# Side-chain swaps in a nanobody against a Corynebacterium DUF4406 protein

The target is a DUF4406 domain-containing protein from Corynebacterium, and the binder is a nanobody, numbered sequentially along its chain.

Target sequence: MTQIAMYLAGPMTGIPEYNYPTFHAAANKFRAAGYTVLSPAEDEYESQLTAPLPENAEHKYDHYLRLGIEKLLKADAVHMLQGWQSSAGATLEHDIAQKLRLAITYEEPPAS

Starting nanobody: EVQLVESGGGLVQAGGSLRLSCVASGITIENKILAWYRQPPGNERDWVATILSSLTSYADSVKGRFTVSRDNAKNTLYLQMNSLEPEDTATYYCWDLLRDIWGQGTLVTVSS

Predicted structure:
Amino acid sequence: MTQIAMYLAGPMTGIPEYNYPTFHAAANKFRAAGYTVLSPAEDEYESQLTAPLPENAEHKYDHYLRLGIEKLLKADAVHMLQGWQSSAGATLEHDIAQKLRLAITYEEPPAS
Amino acid sequence: EVQLVESGGGLVQAGGSLRLSCVASGITIENKILAWYRQPPGNERDWVATILSSLTSYADSVKGRFTVSRDNAKNTLYLQMNSLEPEDTATYYCWDLLRDIWGQGTLVTVSS
Repeated sequence: MTQIAMYLAGPMTGIPEYNYPTFHAAANKFRAAGYTVLSPAEDEYESQLTAPLPENAEHKYDHYLRLGIEKLLKADAVHMLQGWQSSAGATLEHDIAQKLRLAITYEEPPAS
Repeated sequence: EVQLVESGGGLVQAGGSLRLSCVASGITIENKILAWYRQPPGNERDWVATILSSLTSYADSVKGRFTVSRDNAKNTLYLQMNSLEPEDTATYYCWDLLRDIWGQGTLVTVSS
């Protein structure tokens, strides 16, 4: 039986380092618990490494959104990082996950 | 206060079966990422199994022998252990991944 694939969704644009440290920290936690993690902050960022990106912001955004959706479609579950509600891409991914009836978890609020 | 309390450990002969329970209080376990870890005598804690909703993942060493499940009505996580081997001897812990909360553990001893 293959491991559960967890996609990480959260804000990236407008945050220092595209919020990669937050994505990496979450990925480490889930991998330690036996998940396969699909993260937009990792090696599948092929447009920067192998092919030219569109010059205008809309085309760059569309490209990264497509990459994220491709990973999301391979996932069994989605984890929403802190601040996802302010991200158009993460909000869209959340809507897709709900419609596909994927298991969704959320970054926890302060302990109670 | 959030607590996880394991039970069901004991002495069992190789080839036998045990079912461990982890009763949660202070939280509902529905839609939580829960896991079983074990610590063999004199060794580090090892991941055993993880569950989110109905999605499960297992360490290679226990696949086909162990089954993780939950009963939301009883707020209880289970680990069914079949075809036990002496190498399964360990203290077994349940863990809430996102809250980083551990139980106190229950000892399983498998004799040859």

The starting design sits across a target helix and neighbouring strands. Its Tyr37, Trp47, Thr50 and Ser57 hydrogen-bond to the target backbone from Ala32 to Gly34. Ile33 in CDR1 packs against target Phe30, Tyr35 and Thr105, CDR2 reaches Ile4 and Ala103, and CDR3 covers Lys29 and His79, with Arg99 salt-bridged to target Glu108.

All structures and effects here come from computer modelling, not experiment. Each mutant is compared with the parent, the best design up to that point.

## Ser54Ile

Ser54, in the binder's CDR2, has no steady contact with the target. The swap is predicted to boost binding, and this mutant becomes the parent. Ile54 makes no steady contact either, and binder Ser57 loses its hydrogen bond to target Gly34, so the contacts do not explain the gain.

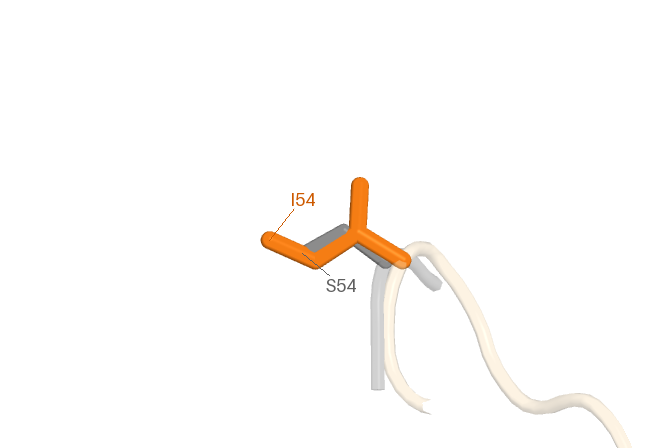
Ser54Ile, with no target residue close enough to draw; close-ups show old side chains gray, new ones orange and target residues blue. Only one of the repeated predictions is pictured each time, with dashes for its possible hydrogen bonds; the discussion ignores those that don't recur across predictions.

## Lys32Arg, Thr50Ser, Leu52Pro and Leu55Ile

Binder Lys32 grazes target Glu108, while Thr50 bonds to the Ala33 backbone and packs against Tyr35. Leu52 contacts target Ala103 and Thr105, and Leu55 contacts Ile4. Together the swaps are predicted to diminish binding sharply. No reliable pose emerges. Proline may distort CDR2, but its effect is not isolated.

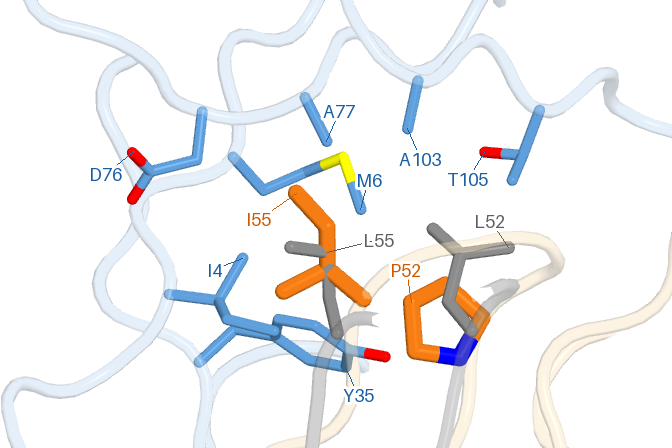
Leu55Ile and Leu52Pro near target Ile4, Tyr35, Ala103 and Thr105.

## Thr50Met and Arg99Lys

Binder Thr50 hydrogen-bonds to the backbone of target Ala33, and Arg99 pairs with Glu108. A large drop in binding is predicted, and the nanobody cannot be placed with confidence. Methionine lacks threonine's hydroxyl and lysine has less reach than arginine, so either could contribute.

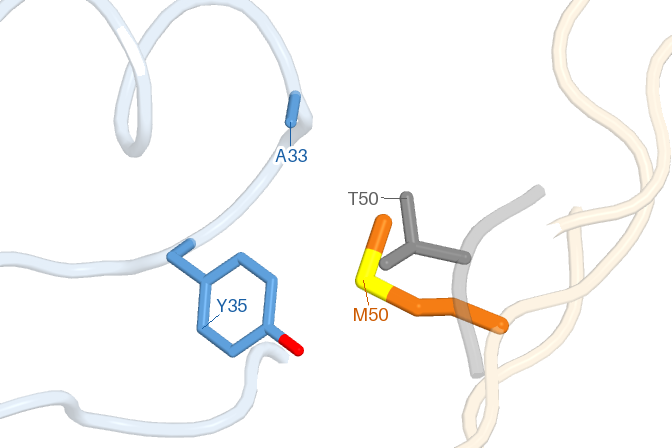
Thr50Met beside target Ala33 and Tyr35.

## Asn31Tyr and Leu97Val

Binder Asn31 only brushes target Thr105, while Leu97 rests on Lys29 and Phe30. This pair is predicted to boost binding and is carried forward. Tyr31 has no steady partner, but Val97 packs against target Lys29 and Ala33. Binder Tyr37 gains packing on Ala32, and Trp95 on Ala32 and Ala33. The shorter valine may let the helix settle closer, though the credit cannot be divided.

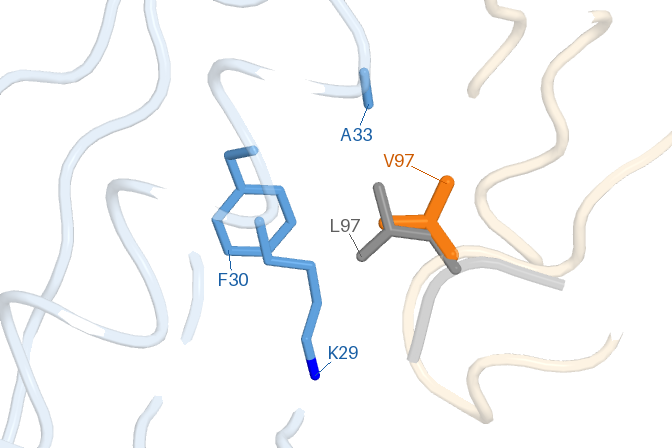
Leu97Val beside target Lys29, Phe30 and Ala33.

## Leu52Phe, Ser57Thr, Val97Ile and Leu98Phe

In CDR2, Leu52 contacts target Ala103 and Thr105, and Ser57 skims Gln3 and Ile4. In CDR3, Val97 meets target Lys29 and Ala33, and Leu98 meets Phe30 and His79. The set is predicted to diminish binding greatly. Phe98 adds contact with Lys29, but Phe52 loses Ala103, and Arg99 loses its salt bridge. Binder Ile33 and Trp95 also shed packing, suggesting that the added bulk unseats the interface.

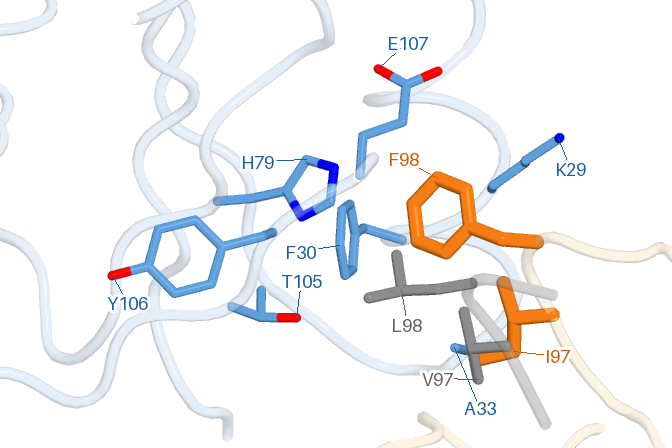
Leu98Phe and Val97Ile near target Lys29, Phe30, Ala33 and His79.

## Leu52Asp, Leu55Tyr, Ser57Trp and Ala59Lys

Binder Leu52 lies against target Ala103 and Thr105, Leu55 against Ile4, and Ser57 lightly against Gln3 and Ile4; Ala59 has no steady contact. Predicted binding gets a boost, making this the new parent.

Asp52 hydrogen-bonds to target Tyr35, and Tyr55 packs against Ile4 and Asp76. Trp57 covers Ile4, Gly34 and Tyr35 and bonds to the Gly34 backbone, while Lys59 stays free. Binder Ile54 gains Ala103 and Leu98 gains Thr105, although Thr50 loses packing. Broad rings backed by hydrogen bonds probably suit this patch, but no swap is tested alone.

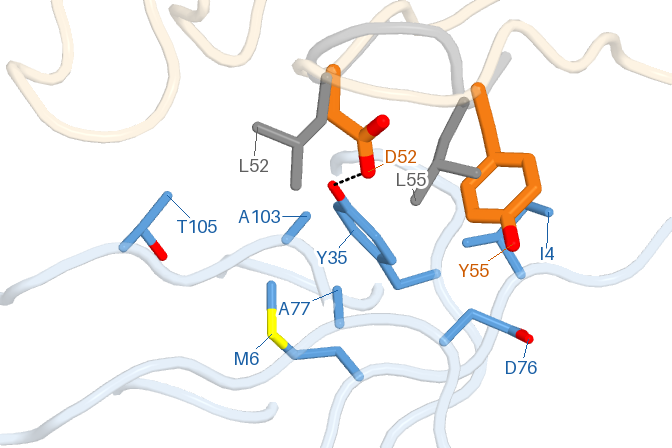
Leu52Asp and Leu55Tyr near target Ile4, Tyr35 and Asp76.

## Leu34Met

Leu34, in the binder's CDR1, has no lasting target contact. Predicted binding is essentially unchanged, so the parent stays. Met34 also makes no steady contact, consistent with a conservative swap outside the interface.

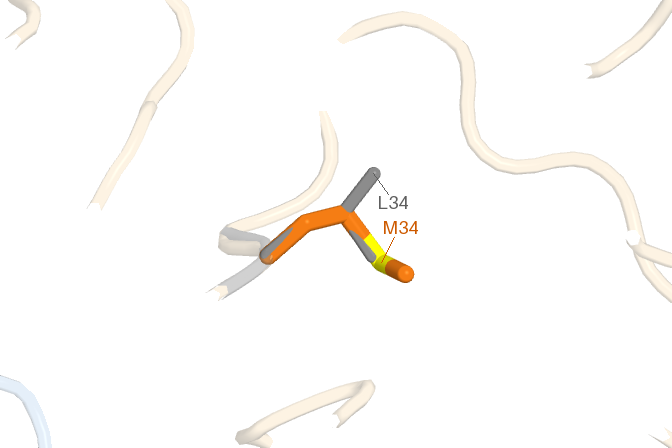
Leu34Met, with no target residue near enough to show.

## Tyr55Trp and Val97Glu

Binder Tyr55 contacts target Ile4 and Asp76, and Val97 sits against Lys29, Phe30 and Ala33. These swaps are predicted to diminish binding severely, leaving no dependable pose. Burying a charge against Phe30 and Ala33 is plausibly costly even with Lys29 nearby, though the larger ring at 55 may also matter.

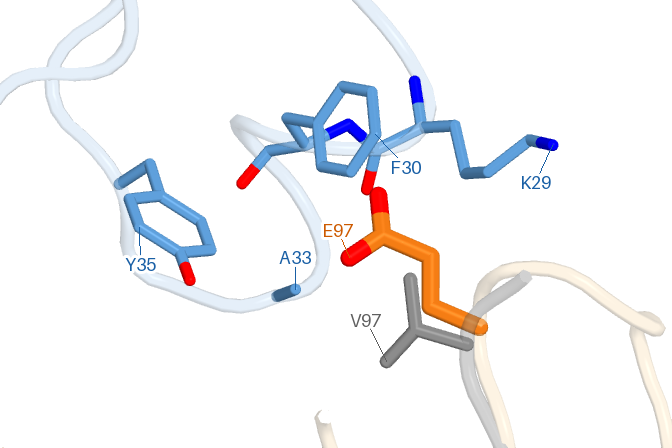
Val97Glu laid onto the parent's pose, beside target Lys29, Phe30 and Ala33.

## Ile33Thr, Asp52Glu, Ile54Arg and Tyr55Phe

Binder Ile33 packs against target Tyr35 and Thr105, and Asp52 bonds to Tyr35. Ile54 contacts target Ala103, and Tyr55 contacts Ile4 and Asp76. Binding is predicted to fall steeply. Arg54 bonds to the target's Arg101 backbone and Phe55 exchanges Asp76 for Ala103, but Glu52 loses the Tyr35 hydrogen bond. Thr33 and Leu98 both lack Thr105 packing. These losses probably outweigh the additions.

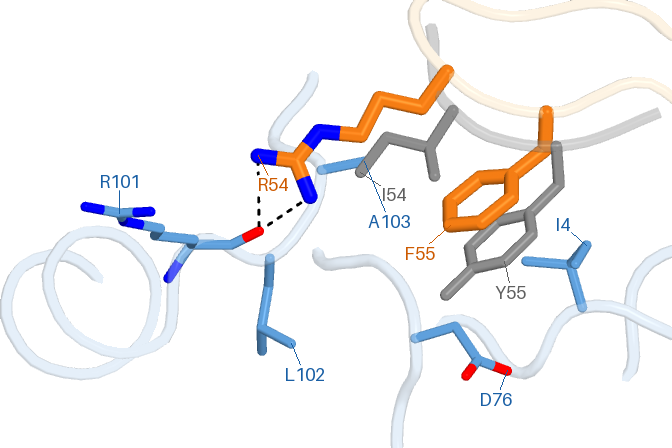
Ile54Arg and Tyr55Phe near target Ile4, Asp76, Arg101 and Ala103.

## Tyr55His

The binder's Tyr55 ring lies on target Ile4 and Asp76. The swap leaves predicted binding about level and is not retained. His55 keeps both contacts, and binder Leu98 gains a backbone hydrogen bond to target Lys29. A smaller polar ring apparently serves as well.

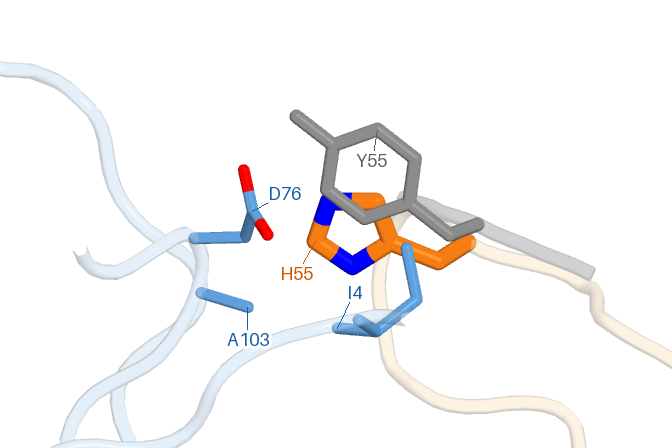
Tyr55His beside target Ile4, Asp76 and Ala103.

## Leu98Pro

Binder Leu98 spans target Phe30 and Thr105. Proline here is predicted to diminish binding. It keeps Phe30 and makes a backbone hydrogen bond to Lys29, but loses Thr105, probably because its compact ring cannot reach from helix to strand.

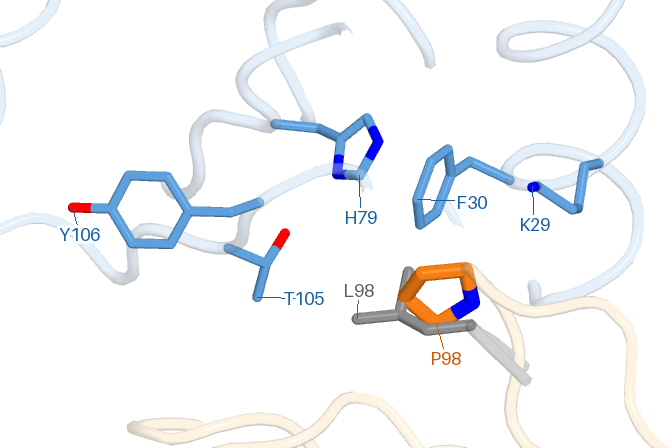
Leu98Pro near target Lys29, Phe30 and Thr105.

## Ile29Ser and Lys32Phe

Neither Ile29 nor Lys32, both in the binder's CDR1, touches the target steadily. The two swaps are predicted to boost binding and pass into the parent. Ser29 stays free and Phe32 only grazes target Thr105. However, binder Tyr31 now packs against Tyr106, and the Val97 backbone bonds to target Lys29. The benefit may be indirect, through repositioned loops.

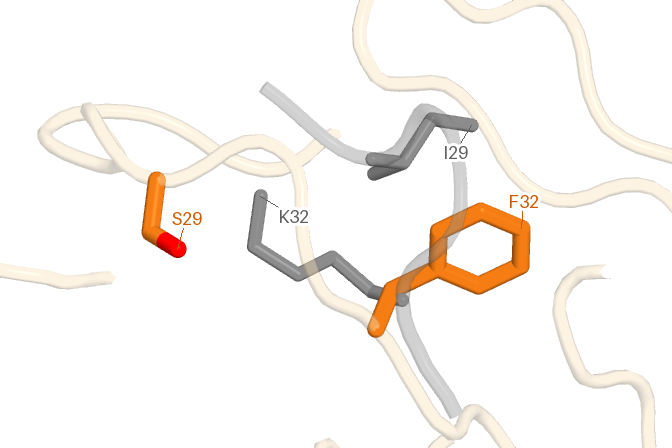
Lys32Phe and Ile29Ser, with no target residue close enough to draw.

## Leu98Met

Binder Leu98 again starts against target Phe30 and Thr105. Methionine is predicted to diminish binding. It keeps both partners and adds His79, but binder Val97 loses its backbone bond to Lys29. Leucine's branched shape may seat CDR3 better than a longer, flexible chain.

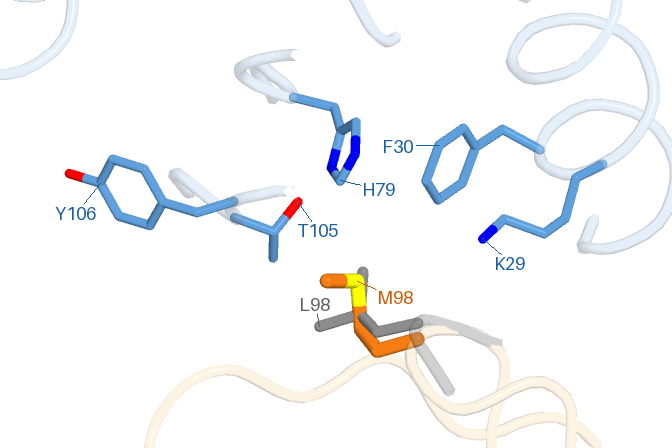
Leu98Met near target Phe30, His79 and Thr105.

## Val97Trp

Binder Val97 packs against target Lys29, Phe30 and Ala33, and its backbone bonds to Lys29. The prediction is for greatly diminished binding. Trp97 adds a hydrogen bond to Lys29 and reaches His79, but leaves Ala33. Despite new contacts from binder Trp57 and Asp100, Ile33 loses Thr105, and Leu98 loses Phe30 and Thr105. The large ring appears to displace its neighbours.

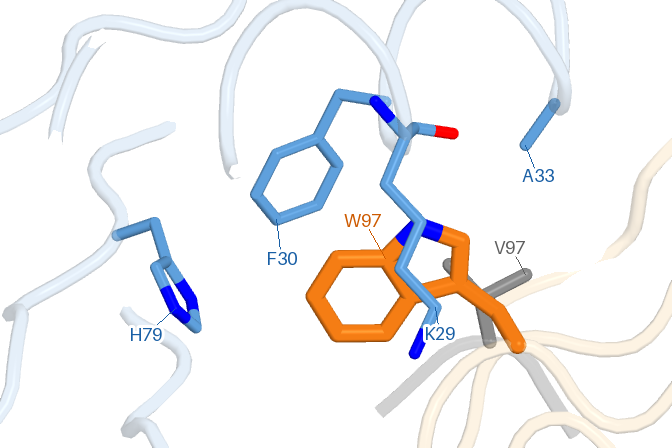
Val97Trp beside target Lys29, Phe30, Ala33 and His79.

## Ile33Leu and Leu98Trp

Binder Ile33 and Leu98 both contact target Phe30 and Thr105, with Ile33 also on Tyr35. This mutant is predicted to diminish binding heavily. Leu33 loses Thr105, and Trp98 loses both packing partners. A backbone bond to target Lys29 appears at Trp98 but vanishes at Val97. Hydrophobicity alone seems insufficient without the matching shape.

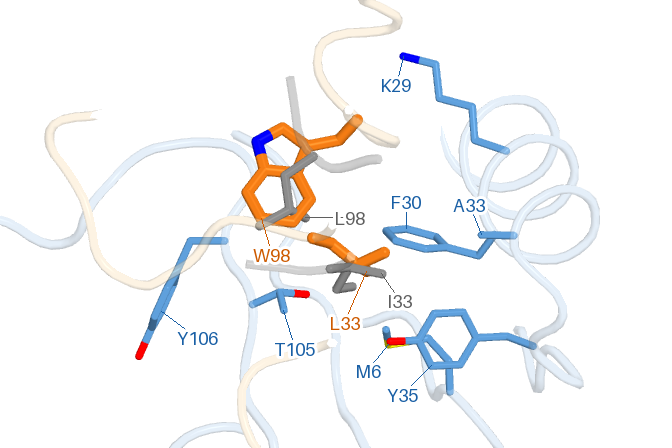
Leu98Trp and Ile33Leu near target Lys29, Phe30, Tyr35 and Thr105.

## Tyr31Phe, Ile33Met, Ile54Leu and Tyr58Ala

Binder Tyr31 contacts target Tyr106, Ile33 contacts Phe30, Tyr35 and Thr105, and Ile54 contacts Leu102 and Ala103. Tyr58 has no steady partner. Predicted binding diminishes. Phe31 and Leu54 keep their contacts and Ala58 makes none, while Met33 loses Thr105. That loss is a plausible cause, although it is not isolated.

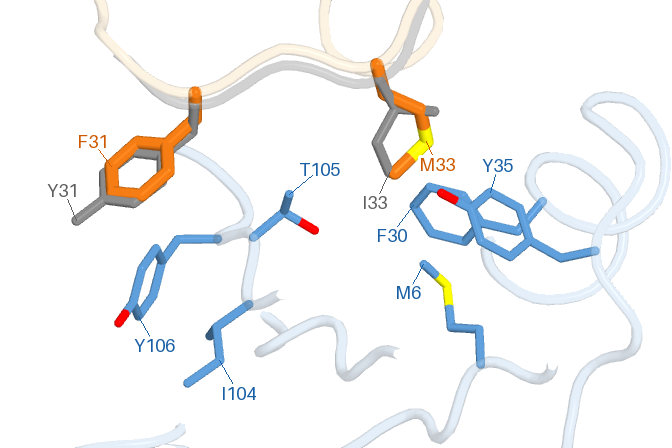
Ile33Met and Tyr31Phe near target Phe30, Tyr35, Thr105 and Tyr106.

## Tyr31Met and Leu98Trp

Binder Tyr31 rests on target Tyr106, and Leu98 on Phe30 and Thr105. A steep decline in binding is predicted. Met31 makes no steady contact, Trp98 packs against Tyr106 instead of leucine's partners, and Val97 loses its bond to Lys29. Both Trp98 mutants lose the same packing, suggesting that the ring is too large here.

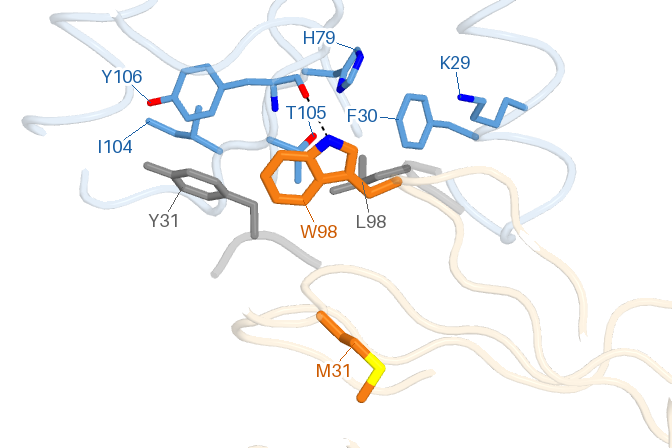
Leu98Trp and Tyr31Met near target Phe30, Thr105 and Tyr106.

## The final design and what the target favors

The best design is the parent formed by Ile29Ser and Lys32Phe. It also carries Asn31Tyr, Leu52Asp, Ser54Ile, Leu55Tyr, Ser57Trp, Ala59Lys and Leu97Val. It has a confidently modelled interface and is predicted to bind far better than the starting design.

Final nanobody: EVQLVESGGGLVQAGGSLRLSCVASGITSEYFILAWYRQPPGNERDWVATIDSIYTWYKDSVKGRFTVSRDNAKNTLYLQMNSLEPEDTATYYCWDVLRDIWGQGTLVTVSS

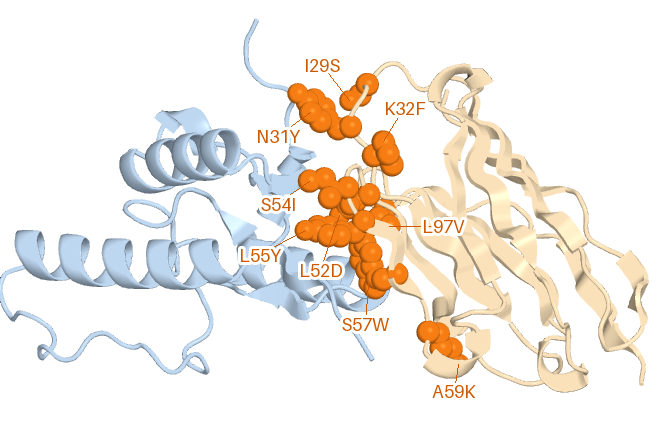
The final complex, with the target pale blue, the binder pale orange and side chains that differ from the start as orange spheres.

The predictions favor compact, branched hydrophobic residues at the centre: binder Ile33 and Leu98 bridging target Phe30 and Thr105, and Val97 against Lys29, Phe30 and Ala33. Binder Tyr37, Trp47 and Thr50 supply hydrogen bonds to the backbone of target Ala32 and Ala33, with Trp95 packing alongside.

Around this centre, the favored design has a short hydrogen-bond acceptor, Asp52, for target Tyr35 and a hydrophobic Ile54 for Leu102 and Ala103. Rings cover the edges: Tyr or His at 55 on target Ile4 and Asp76, Trp57 over Gly34 and Tyr35, and Tyr31 on Tyr106. Most of these arrive in groups, so their individual worth is uncertain.

The predictions argue against tryptophan at binder position 97 and proline or methionine at 98. Less directly, they disfavor a charge at 97, large rings at 98, and replacing Ile33 or Thr50. New contacts are a poor trade when they cost the packing on target Phe30 and Thr105.